# Fitting a nanobody to a flavodoxin-like domain

The starting design is a nanobody (VHH) that sits across an acidic loop and a neighbouring helix of its target, a flavodoxin-like domain-containing protein from Actinomycetota.

Target sequence: MARLLIVHHTVSPATRQLLEAVLEGARDDDIEGVEVRAEAALSATASDLLGADAVVLGTPANIGYMSGALKVFFDTVFYPAQGATEGLPYALYVHGDDDASGAVRSVESIAKGMGWRRHRPPVTVTGRPAARDREACWELGAVTALAALERA

Starting nanobody: EVQLVESGGGLVQPGGSLRLSCAASGFTFSVYRMGWFRQAPGQEREFVAWIGGISGKTYYSDSAKGRFTISRDNAKNTVYLQMNSLKPEDTGVYFCAKAPRSPRYPELYISWGQGTQVTVSS

The predicted pose of the binder on its target:
Amino acid sequence: MARLLIVHHTVSPATRQLLEAVLEGARDDDIEGVEVRAEAALSATASDLLGADAVVLGTPANIGYMSGALKVFFDTVFYPAQGATEGLPYALYVHGDDDASGAVRSVESIAKGMGWRRHRPPVTVTGRPAARDREACWELGAVTALAALERA
Amino acid sequence: EVQLVESGGGLVQPGGSLRLSCAASGFTFSVYRMGWFRQAPGQEREFVAWIGGISGKTYYSDSAKGRFTISRDNAKNTVYLQMNSLKPEDTGVYFCAKAPRSPRYPELYISWGQGTQVTVSS
């Protein structure tokens, strides 16, 4: 059983819509053999990460950066996972009011330092999520669940 | 931009065979269900067959079972419909469709090609 971990900071209707789309994609019944675990960033542990075959990260764009909650997750797991998660496929979705680029850069910088592999381009959404934004997140979830299955 | 381009239609005698192809682009083909539909003049579009993205599981309409085979090649982003033992009632325009990925997002998740004409007559 492959494991997909979704680590998310979900604090608004917009971030909830994106998370729900990712979950539906990752849990699509066309994909068998993947256990999908969603953890709030403040609740996710190093053990959760070390058991994952792929990761989706979700964050609002807060003042040009990832959310503080997602940063806490990274701070919590950085040293316990050091050397143990090299090559881990990850994907990212970001929601901002205006601009998601700083949040994307901040996450990608840390993920690179952890040796993780960017599985596909991040999904960035500004303003109220449109149907195509929700579809992009669905696809992100499905493709990342497939990456978990292939790695496991 | 999602594009679906059907080909392989034509005129064929009853009992003949055709193979339809649908070239897909603009989305991650391998994770989507793909389908074939057909439409005779003055009729609504009729389901013919579905194929799962990753699973490859197939489902056929009653009229297609035993005569038609849907398949896909994820490396070529292409879905096929092999049609054997063709009958005049199979005449119509055949459309490739990107399936709804979830019942949560109707209409925006069905994308159609322009269609390819299949005519079965003596």
């Amino acid at each position: 059983m492959a494991r997909l971990l979704i680590v998310h900071h979900t604090v608004s209707p917009a971030t909830r819509q994106l998370l729900e789309a990712v979950l539906e994609g990752a849990r699509d019944d066309d994909i068998e053999g993947v256990e999908v675990r969603a953890e709030a960033a403040l609740s996710a542990t190093a053990s959760d990460l070390l058991g994952a075959d792929a990761v989706v990260l979700g964050t609002p764009a807060n003042i040009g950066y990832m959310s503080g909650a997602l940063k806490v997750f990274f701070d919590t797991v950085f040293y316990p996972a050091q050397g143990a998660t090299e090559g881990l496929p990850y994907a990212l979705y970001v929601h901002g009011d205006d601009d998601a680029s700083g949040a994307v850069r901040s996450v990608e910088s840390i993920a690179k330092g952890m040796g993780w592999r960017r599985h596909r381009p991040p999904v960035t959404v500004t303003g109220r999520p449109a149907a195509r934004d929700r579809e992009a997140c669905w696809e992100l979830g499905a493709v990342t669940a497939l990456a978990a299955l292939e790695r496991a | 931009e999602v594009q679906l381009v059907e080909s392989g239609g034509g005129l064929v005698q009853p009992g003949g065979s055709l193979r339809l192809s649908c070239a897909a682009s603009g989305f991650t083909f391998s994770v989507y269900r793909m389908g074939w539909f057909r439409q005779a003049p003055g009729q609504e579009r009729e389901f013919v067959a579905w194929i799962g993205g990753i699973s490859g599981k197939t489902y056929y309409s009653d009229s297609a079972k035993g005569r038609f085979t849907i398949s896909r090649d994820n490396a070529k982003n292409t879905v096929y419909l092999q049609m054997n033992s063709l009958k005049p009632e199979d005449t119509g325009v055949y459309f490739c469709a990107k399936a709804p990925r979830s019942p949560r997002y109707p209409e925006l998740y069905i994308s159609w090609g322009q269609g390819t004409q299949v005519t079965v007559s003596s």

Residues are numbered sequentially along each chain, not by an antibody scheme. At the target's loop, the binder's Arg33 in CDR1 forms salt bridges with Asp28 and Asp29. From CDR2, Gly53, Ile54 and Ser55 hydrogen-bond to target Asp30, Ile54 rests against target Ile31 and Leu146, and Lys57 pairs with target Glu32.

The binder's Thr28, Val31 and Tyr32, all in CDR1, lie along the target helix between Glu135 and Val143. CDR3 contributes too, including a salt bridge from Lys98 to target Glu135.

Structures and outcomes alike are computed rather than measured, with binding changes reflecting how a structure predictor rates each interface. Every step alters the binder, beginning from the running best.

## Step 1: Gly52Ser

What happens when Gly52, in CDR2, gains a small polar side chain?

Prediction: The modelled interface improves, and Gly52Ser enters the running best. Glycine only grazes target Asp30, whereas serine hydrogen-bonds to it. The binder's Ile54 also settles against Asp30 and its Tyr32 against target Glu135, although Lys57 loses its salt bridge. The gain may come from steadying a flexible loop as well as from the new bond.

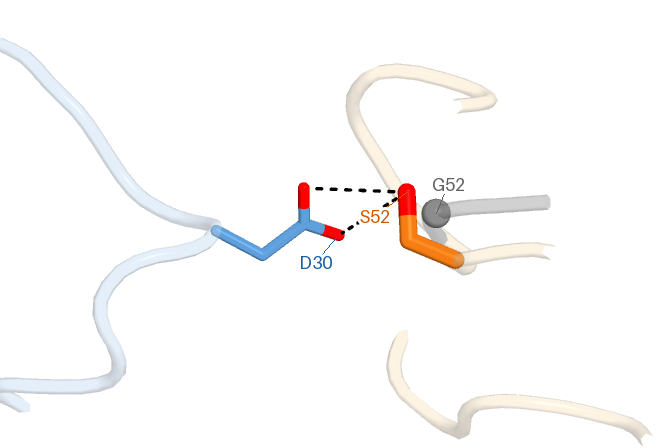
Gly52Ser beside target Asp30, with the old side chain in gray, the new one in orange and target residues in blue. Dashes in these pictures mark polar contacts in a single prediction; the text counts only contacts that most of the models share.

## Step 2: Ile54Arg

Can a long, charged arginine stand in for the hydrophobic Ile54 of CDR2?

Prediction: Ile54Arg is predicted to be neutral, so the running best keeps isoleucine. Arginine gives up the packing against target Asp30 and Ile31, but retains the backbone hydrogen bond to Asp30 and still leans on Leu146. Its aliphatic stem probably supplies enough nonpolar surface.

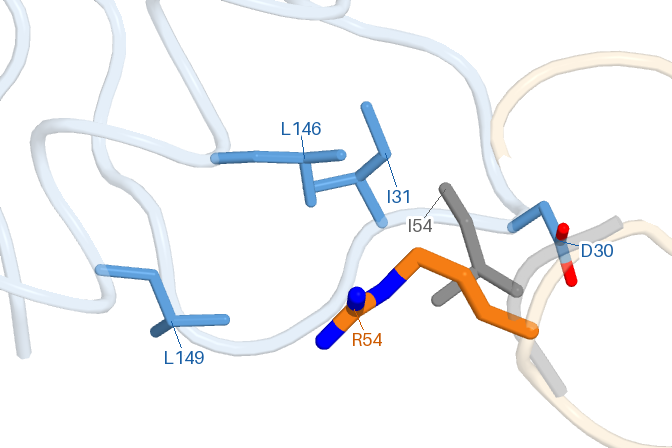
Ile54Arg with target Asp30, Ile31, Leu146 and Leu149.

## Step 3: Ser52Gly and Leu108Glu

What if position 52 returns to glycine while Leu108, in CDR3, becomes glutamate?

Prediction: The pair comes out behind in the prediction and is dropped. Position 52 loses its hydrogen bond to target Asp30, and Ile54 no longer packs there. In CDR3, Pro100 and Ile110 leave the target helix as Arg101 meets Trp138 and nears the like-charged target Arg134. Position 108 has no lasting contact either way. Step 1 suggests that the glycine accounts for at least part of the loss.

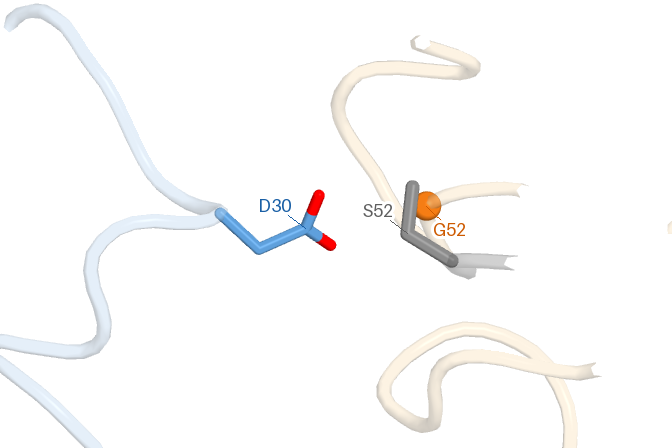
Ser52Gly next to target Asp30.

## Step 4: Ser52Thr

Does an extra methyl group at position 52 matter?

Prediction: Ser52Thr is predicted to be tolerated, with no gain, and serine stays. Threonine merely brushes target Asp30 and lacks serine's hydrogen bond. That bond therefore seems dispensable, and the advantage over glycine may lie in having a small side chain that restrains the loop.

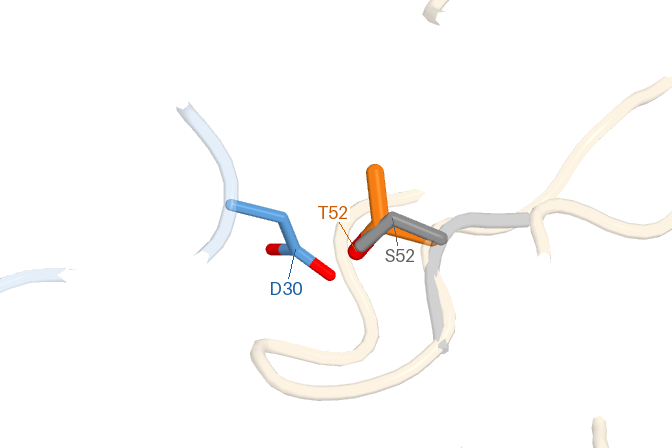
Ser52Thr next to target Asp30.

## Step 5: Ile54Ser

How does a small, polar serine fare in place of Ile54?

Prediction: Ile54Ser is predicted to be severely damaging and is discarded. Serine keeps the backbone hydrogen bond to target Asp30 and adds a bond to that residue's main chain, but the packing against Asp30, Ile31 and Leu146 disappears. Since the tolerated arginine still reaches Leu146, covering this hydrophobic spot appears to matter more than adding a polar contact.

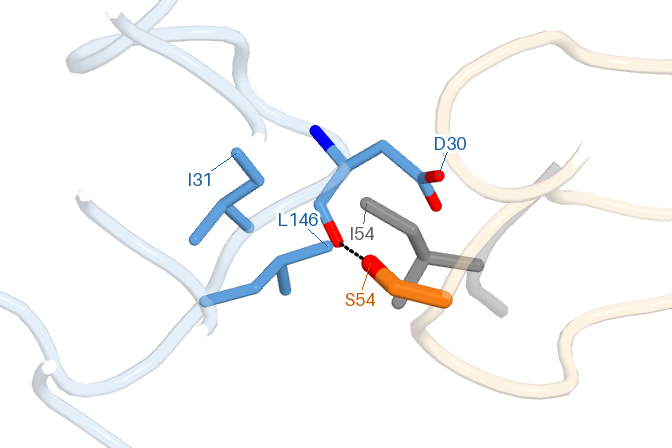
Ile54Ser with target Asp30, Ile31 and Leu146.

## Step 6: Ser55Thr

What does a branched threonine do at position 55 of CDR2?

Prediction: Ser55Thr comes out level in the prediction and is not adopted. Threonine rests against target Asp30 where serine hydrogen-bonds to it, and the backbone bonds from Gly53 and Ile54 go too. The binder's Arg33 shifts a salt bridge from target Asp29 to Asp30, which may help to compensate.

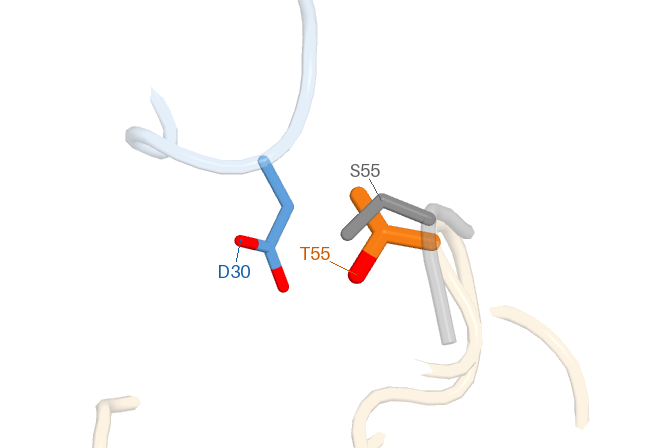
Ser55Thr beside target Asp30.

## Step 7: Arg33Leu

What follows when Arg33, in CDR1, becomes a nonpolar leucine?

Prediction: Arg33Leu is predicted to destabilize the complex greatly, so arginine remains. The salt bridges to target Asp28 and Asp29 vanish, and leucine finds no steady partner. The binder's Thr28 and Val31 also slip off target Val143 and Ala142, respectively. A positive charge facing the acidic loop probably helps to seat the whole of CDR1.

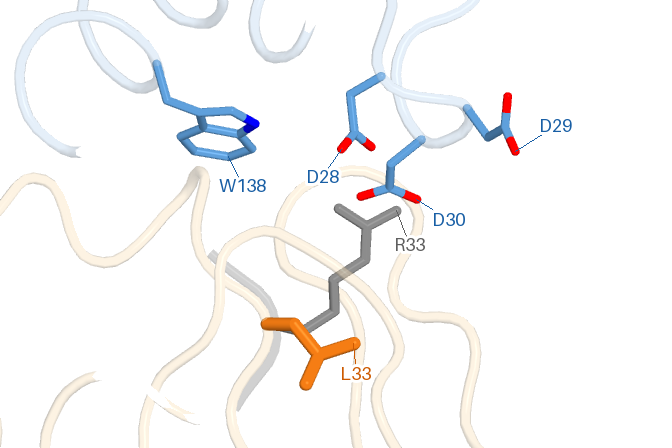
Arg33Leu with target Asp28, Asp29, Asp30 and Trp138.

## Step 8: Ala99Ser and Leu108Glu

What comes of making CDR3 more polar, with serine at 99 and glutamate at 108?

Prediction: Together the substitutions are predicted to be beneficial, and both join the running best. Neither position touches the target consistently, before or after, so the contacts do not explain the gain. An effect on the shape of CDR3 is possible, and neither substitution can be credited alone.

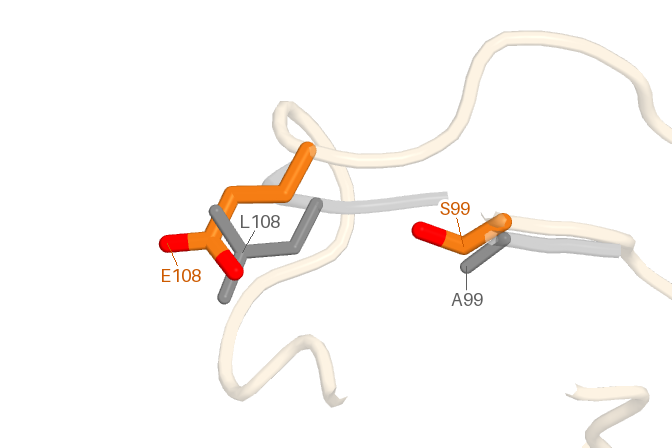
Ala99Ser and Leu108Glu, with no target residue near enough to be drawn.

## Step 9: Pro103Gly

How does the design respond when the rigid Pro103 of CDR3 becomes a flexible glycine?

Prediction: Pro103Gly is predicted to be advantageous and is carried forward. Again the contacts offer no explanation, as neither residue holds on to the target. Glycine allows backbone angles that proline forbids, so the loop may adopt a more comfortable shape.

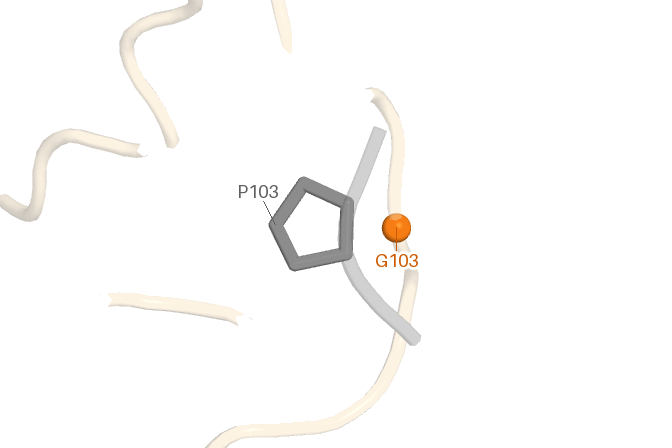
Pro103Gly, with no target residue close enough to show.

## Step 10: Tyr32Ile and Ser55Asn

What if isoleucine replaces Tyr32 in CDR1 while asparagine replaces Ser55 in CDR2?

Prediction: The modelled interface deteriorates, and neither substitution is kept. Isoleucine still lies against target Trp138 and Glu139 but cannot make tyrosine's hydrogen bonds to Glu135 and Glu139. Asparagine hydrogen-bonds to target Asp30, yet the backbone bonds from binder positions 53 to 55 are lost. Step 6 tolerates a similar loss in CDR2, which casts suspicion on the missing tyrosine without isolating it.

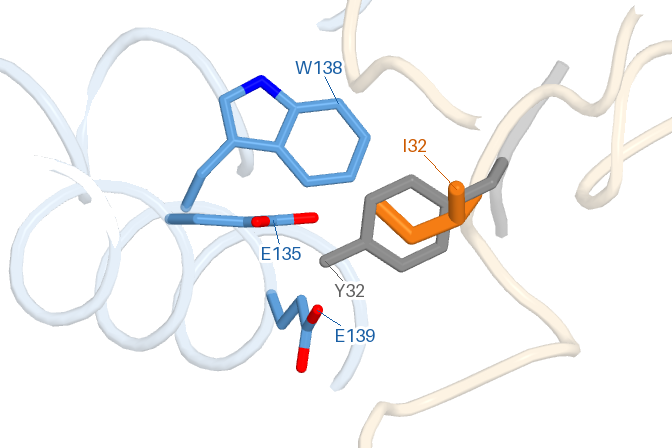
Tyr32Ile with target Glu135, Trp138 and Glu139.

## Step 11: Ser52Asn

How does an amide compare with a hydroxyl at position 52?

Prediction: Ser52Asn is predicted to be neutral, leaving serine in place. Asparagine preserves the hydrogen bond to target Asp30 and adds some packing against it. Serine, threonine and asparagine perform alike despite their different contacts, suggesting that a modest side chain is enough here.

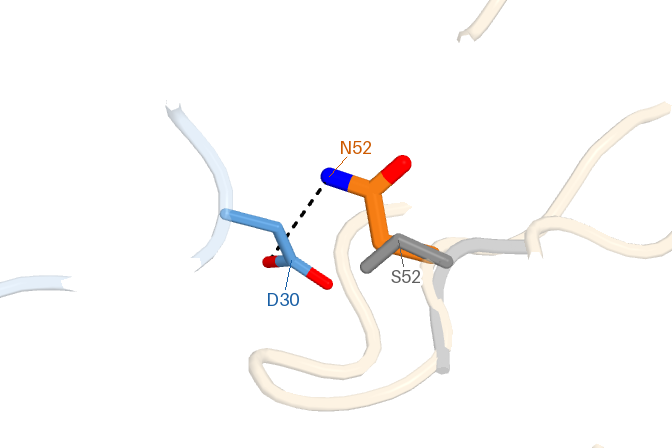
Ser52Asn beside target Asp30.

## Step 12: Ile54Arg

Does arginine at 54 behave differently now that CDR3 has changed?

Prediction: The modelled interface holds steady with Ile54Arg, and isoleucine is retained. Arginine again keeps the backbone bond to target Asp30 and the contact with Leu146, while leaving Ile31. The binder's Ser52 loses its hydrogen bond to Asp30 at no evident cost, in line with step 4.

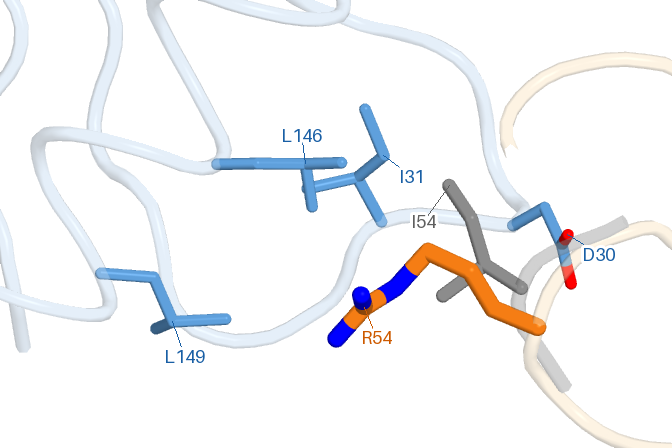
Ile54Arg among target Asp30, Ile31, Leu146 and Leu149.

## Step 13: Ser55Arg

What does a positive charge at position 55 do beside the acidic loop?

Prediction: Ser55Arg is predicted to be tolerated but no better, so the running best is unchanged. Arginine keeps the backbone bond to target Asp30 and trades serine's side-chain bond for packing. It also bonds to the backbone of target Asp29 and forms a salt bridge with Glu32. The cost of ordering and desolvating a long side chain may cancel these additions.

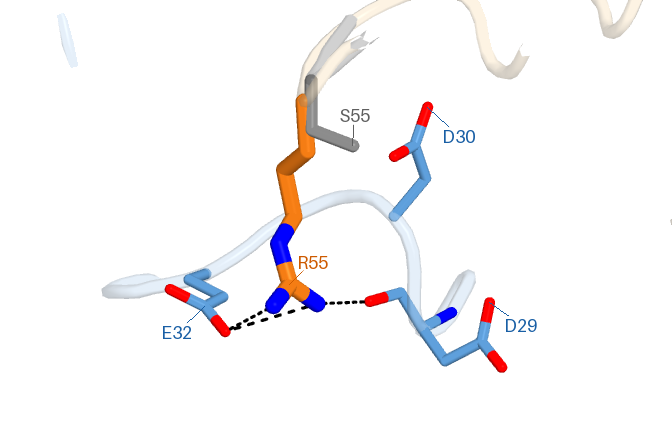
Ser55Arg with target Asp29, Asp30 and Glu32.

## Step 14: Gly53Lys

And what does a positive charge do in place of Gly53, in the same CDR?

Prediction: Gly53Lys comes out far behind in the prediction and is set aside. Lysine gains a salt bridge with target Asp28 and presses on Asp30 while keeping its backbone bond there, but the binder's Ser52 and Ile54 lose their hydrogen bonds to Asp30. Those bonds are lost harmlessly in other steps, so the likelier problem is that this turn needs glycine's small size or backbone freedom.

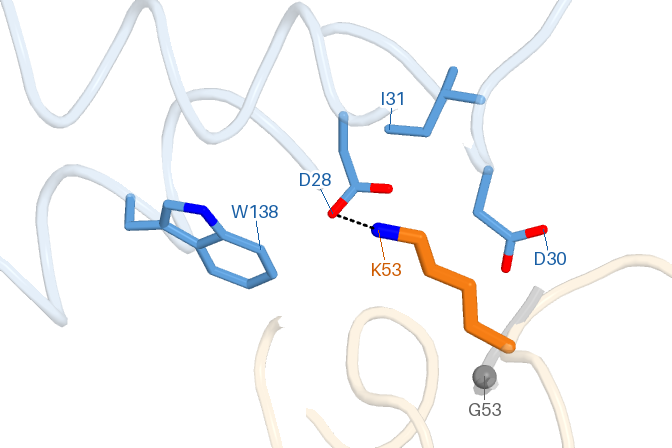
Gly53Lys with target Asp28, Asp30, Ile31 and Trp138.

## Step 15: Arg33Phe and Ser55Phe

How do aromatic rings fare at position 33 of CDR1 and position 55 of CDR2?

Prediction: The combination is predicted to be strongly deleterious and is rejected. The nanobody cannot be placed reliably on the target, so its new contacts are unknown. Phenylalanine side chains can reproduce neither the salt bridges to target Asp28 and Asp29 nor the hydrogen bond to Asp30. Losing Arg33 is a plausible cause, given step 7, but the effects cannot be separated.

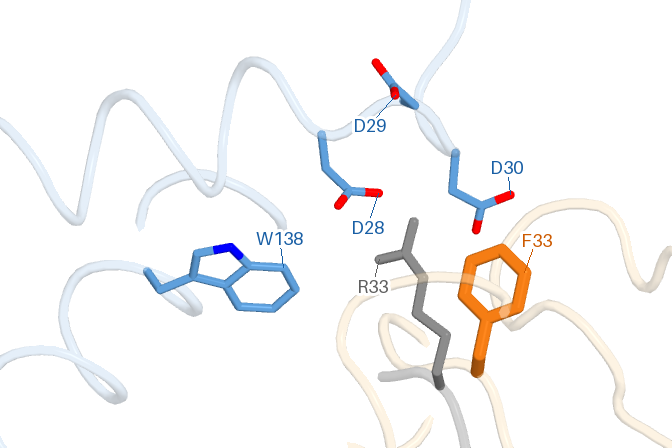
Arg33Phe with target Asp28, Asp29, Asp30 and Trp138.

## Step 16: Ile110Leu

Does it matter where the side chain branches at position 110 of CDR3?

Prediction: Ile110Leu is predicted to be neutral and is not taken up. Both isomers rest against target Glu135, so this contact seems insensitive to the difference in shape.

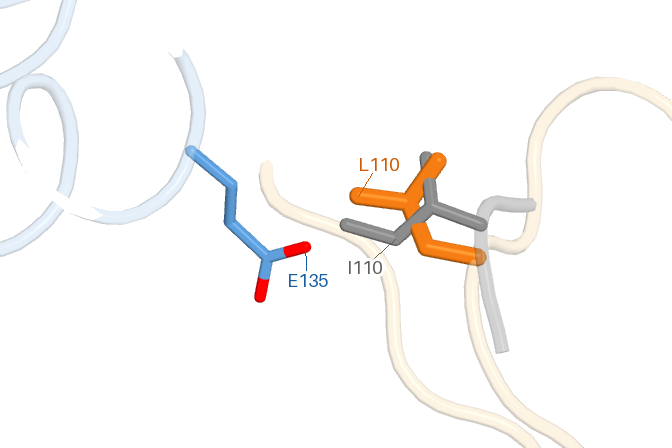
Ile110Leu beside target Glu135.

## Step 17: Ser55Thr

What does threonine at 55 do alongside the altered CDR3?

Prediction: Ser55Thr again leaves the modelled interface about as good as before, and serine stays. As in step 6, packing against target Asp30 replaces the hydrogen bonds from binder positions 53 to 55, and Arg33 swaps target Asp29 for Asp30. The acidic loop apparently accepts either arrangement.

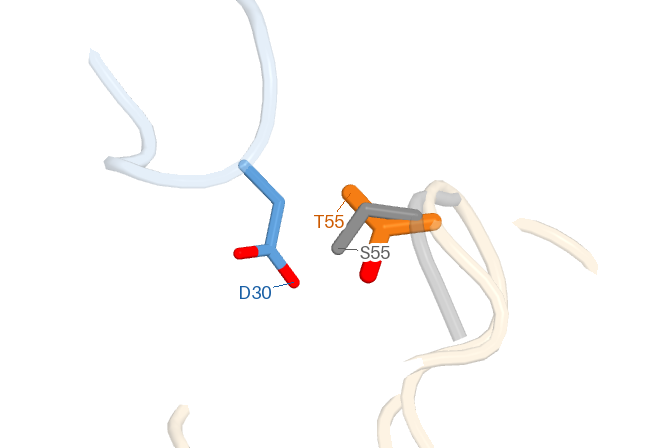
Ser55Thr next to target Asp30.

## Step 18: Thr28Ser

What happens when Thr28, in CDR1, sheds its methyl group?

Prediction: Thr28Ser comes out even in the prediction, and threonine is kept. Serine maintains the hydrogen bonds and packing with target Glu139, gains a bond to Arg120 and loses touch with Val143. The binder's Val31 picks up that contact, perhaps making good the loss.

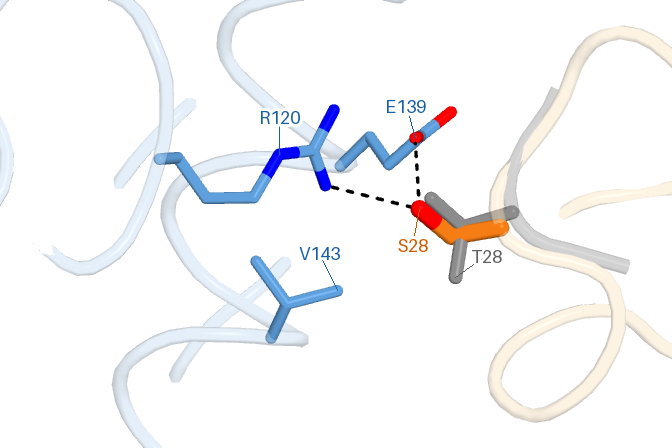
Thr28Ser with target Arg120, Glu139 and Val143.

## The final design and what the target wants

The overall best design carries Gly52Ser, Ala99Ser, Pro103Gly and Leu108Glu. It comes out far ahead of the start in the prediction, with a confidently modelled interface.

Final nanobody: EVQLVESGGGLVQPGGSLRLSCAASGFTFSVYRMGWFRQAPGQEREFVAWISGISGKTYYSDSAKGRFTISRDNAKNTVYLQMNSLKPEDTGVYFCAKSPRSGRYPEEYISWGQGTQVTVSS

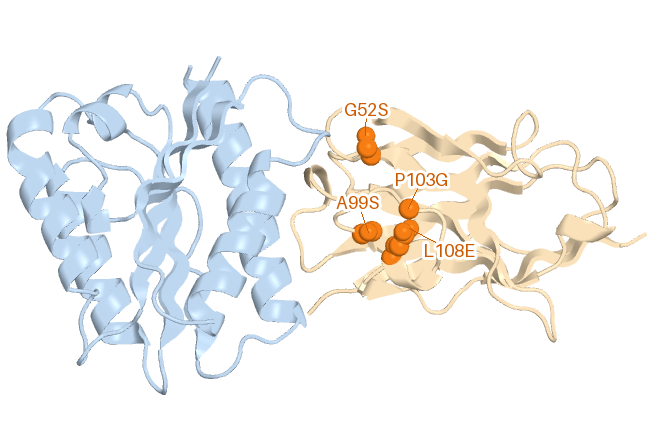
The whole final complex, with the target in pale blue, the binder in pale orange and the side chains that differ from the start as orange spheres.

At the target's acidic loop, the predictions favor a binder with arginine at 33 to pair with target Asp28 and Asp29, and a CDR2 turn that wraps around Asp30. That turn does best with a small polar residue at 52, glycine at 53, and a side chain at 54 with enough nonpolar length to reach target Leu146. Position 55 is more forgiving, accepting serine, threonine or arginine.

Along the target helix, the favored binder has a small hydroxyl-bearing residue at 28 for target Glu139 and, on less direct evidence, tyrosine at 32 for Glu135 and Glu139. Isoleucine or leucine serves at 110. The binder's Val31 and Pro100 cover target Trp138 and its Lys98 pairs with Glu135, though none of these is varied. The predictions also favor Ser99 with Glu108, and Gly103, in CDR3, all without steady target contact.

The changes to avoid, by these predictions, are a hydrophobic residue at 33, a return to glycine at 52, a bulky residue such as lysine at 53, and a short polar one at 54. An added salt bridge or hydrogen bond does not by itself improve predicted binding, and appears to be worth less than preserving the loop's shape and its hydrophobic contact.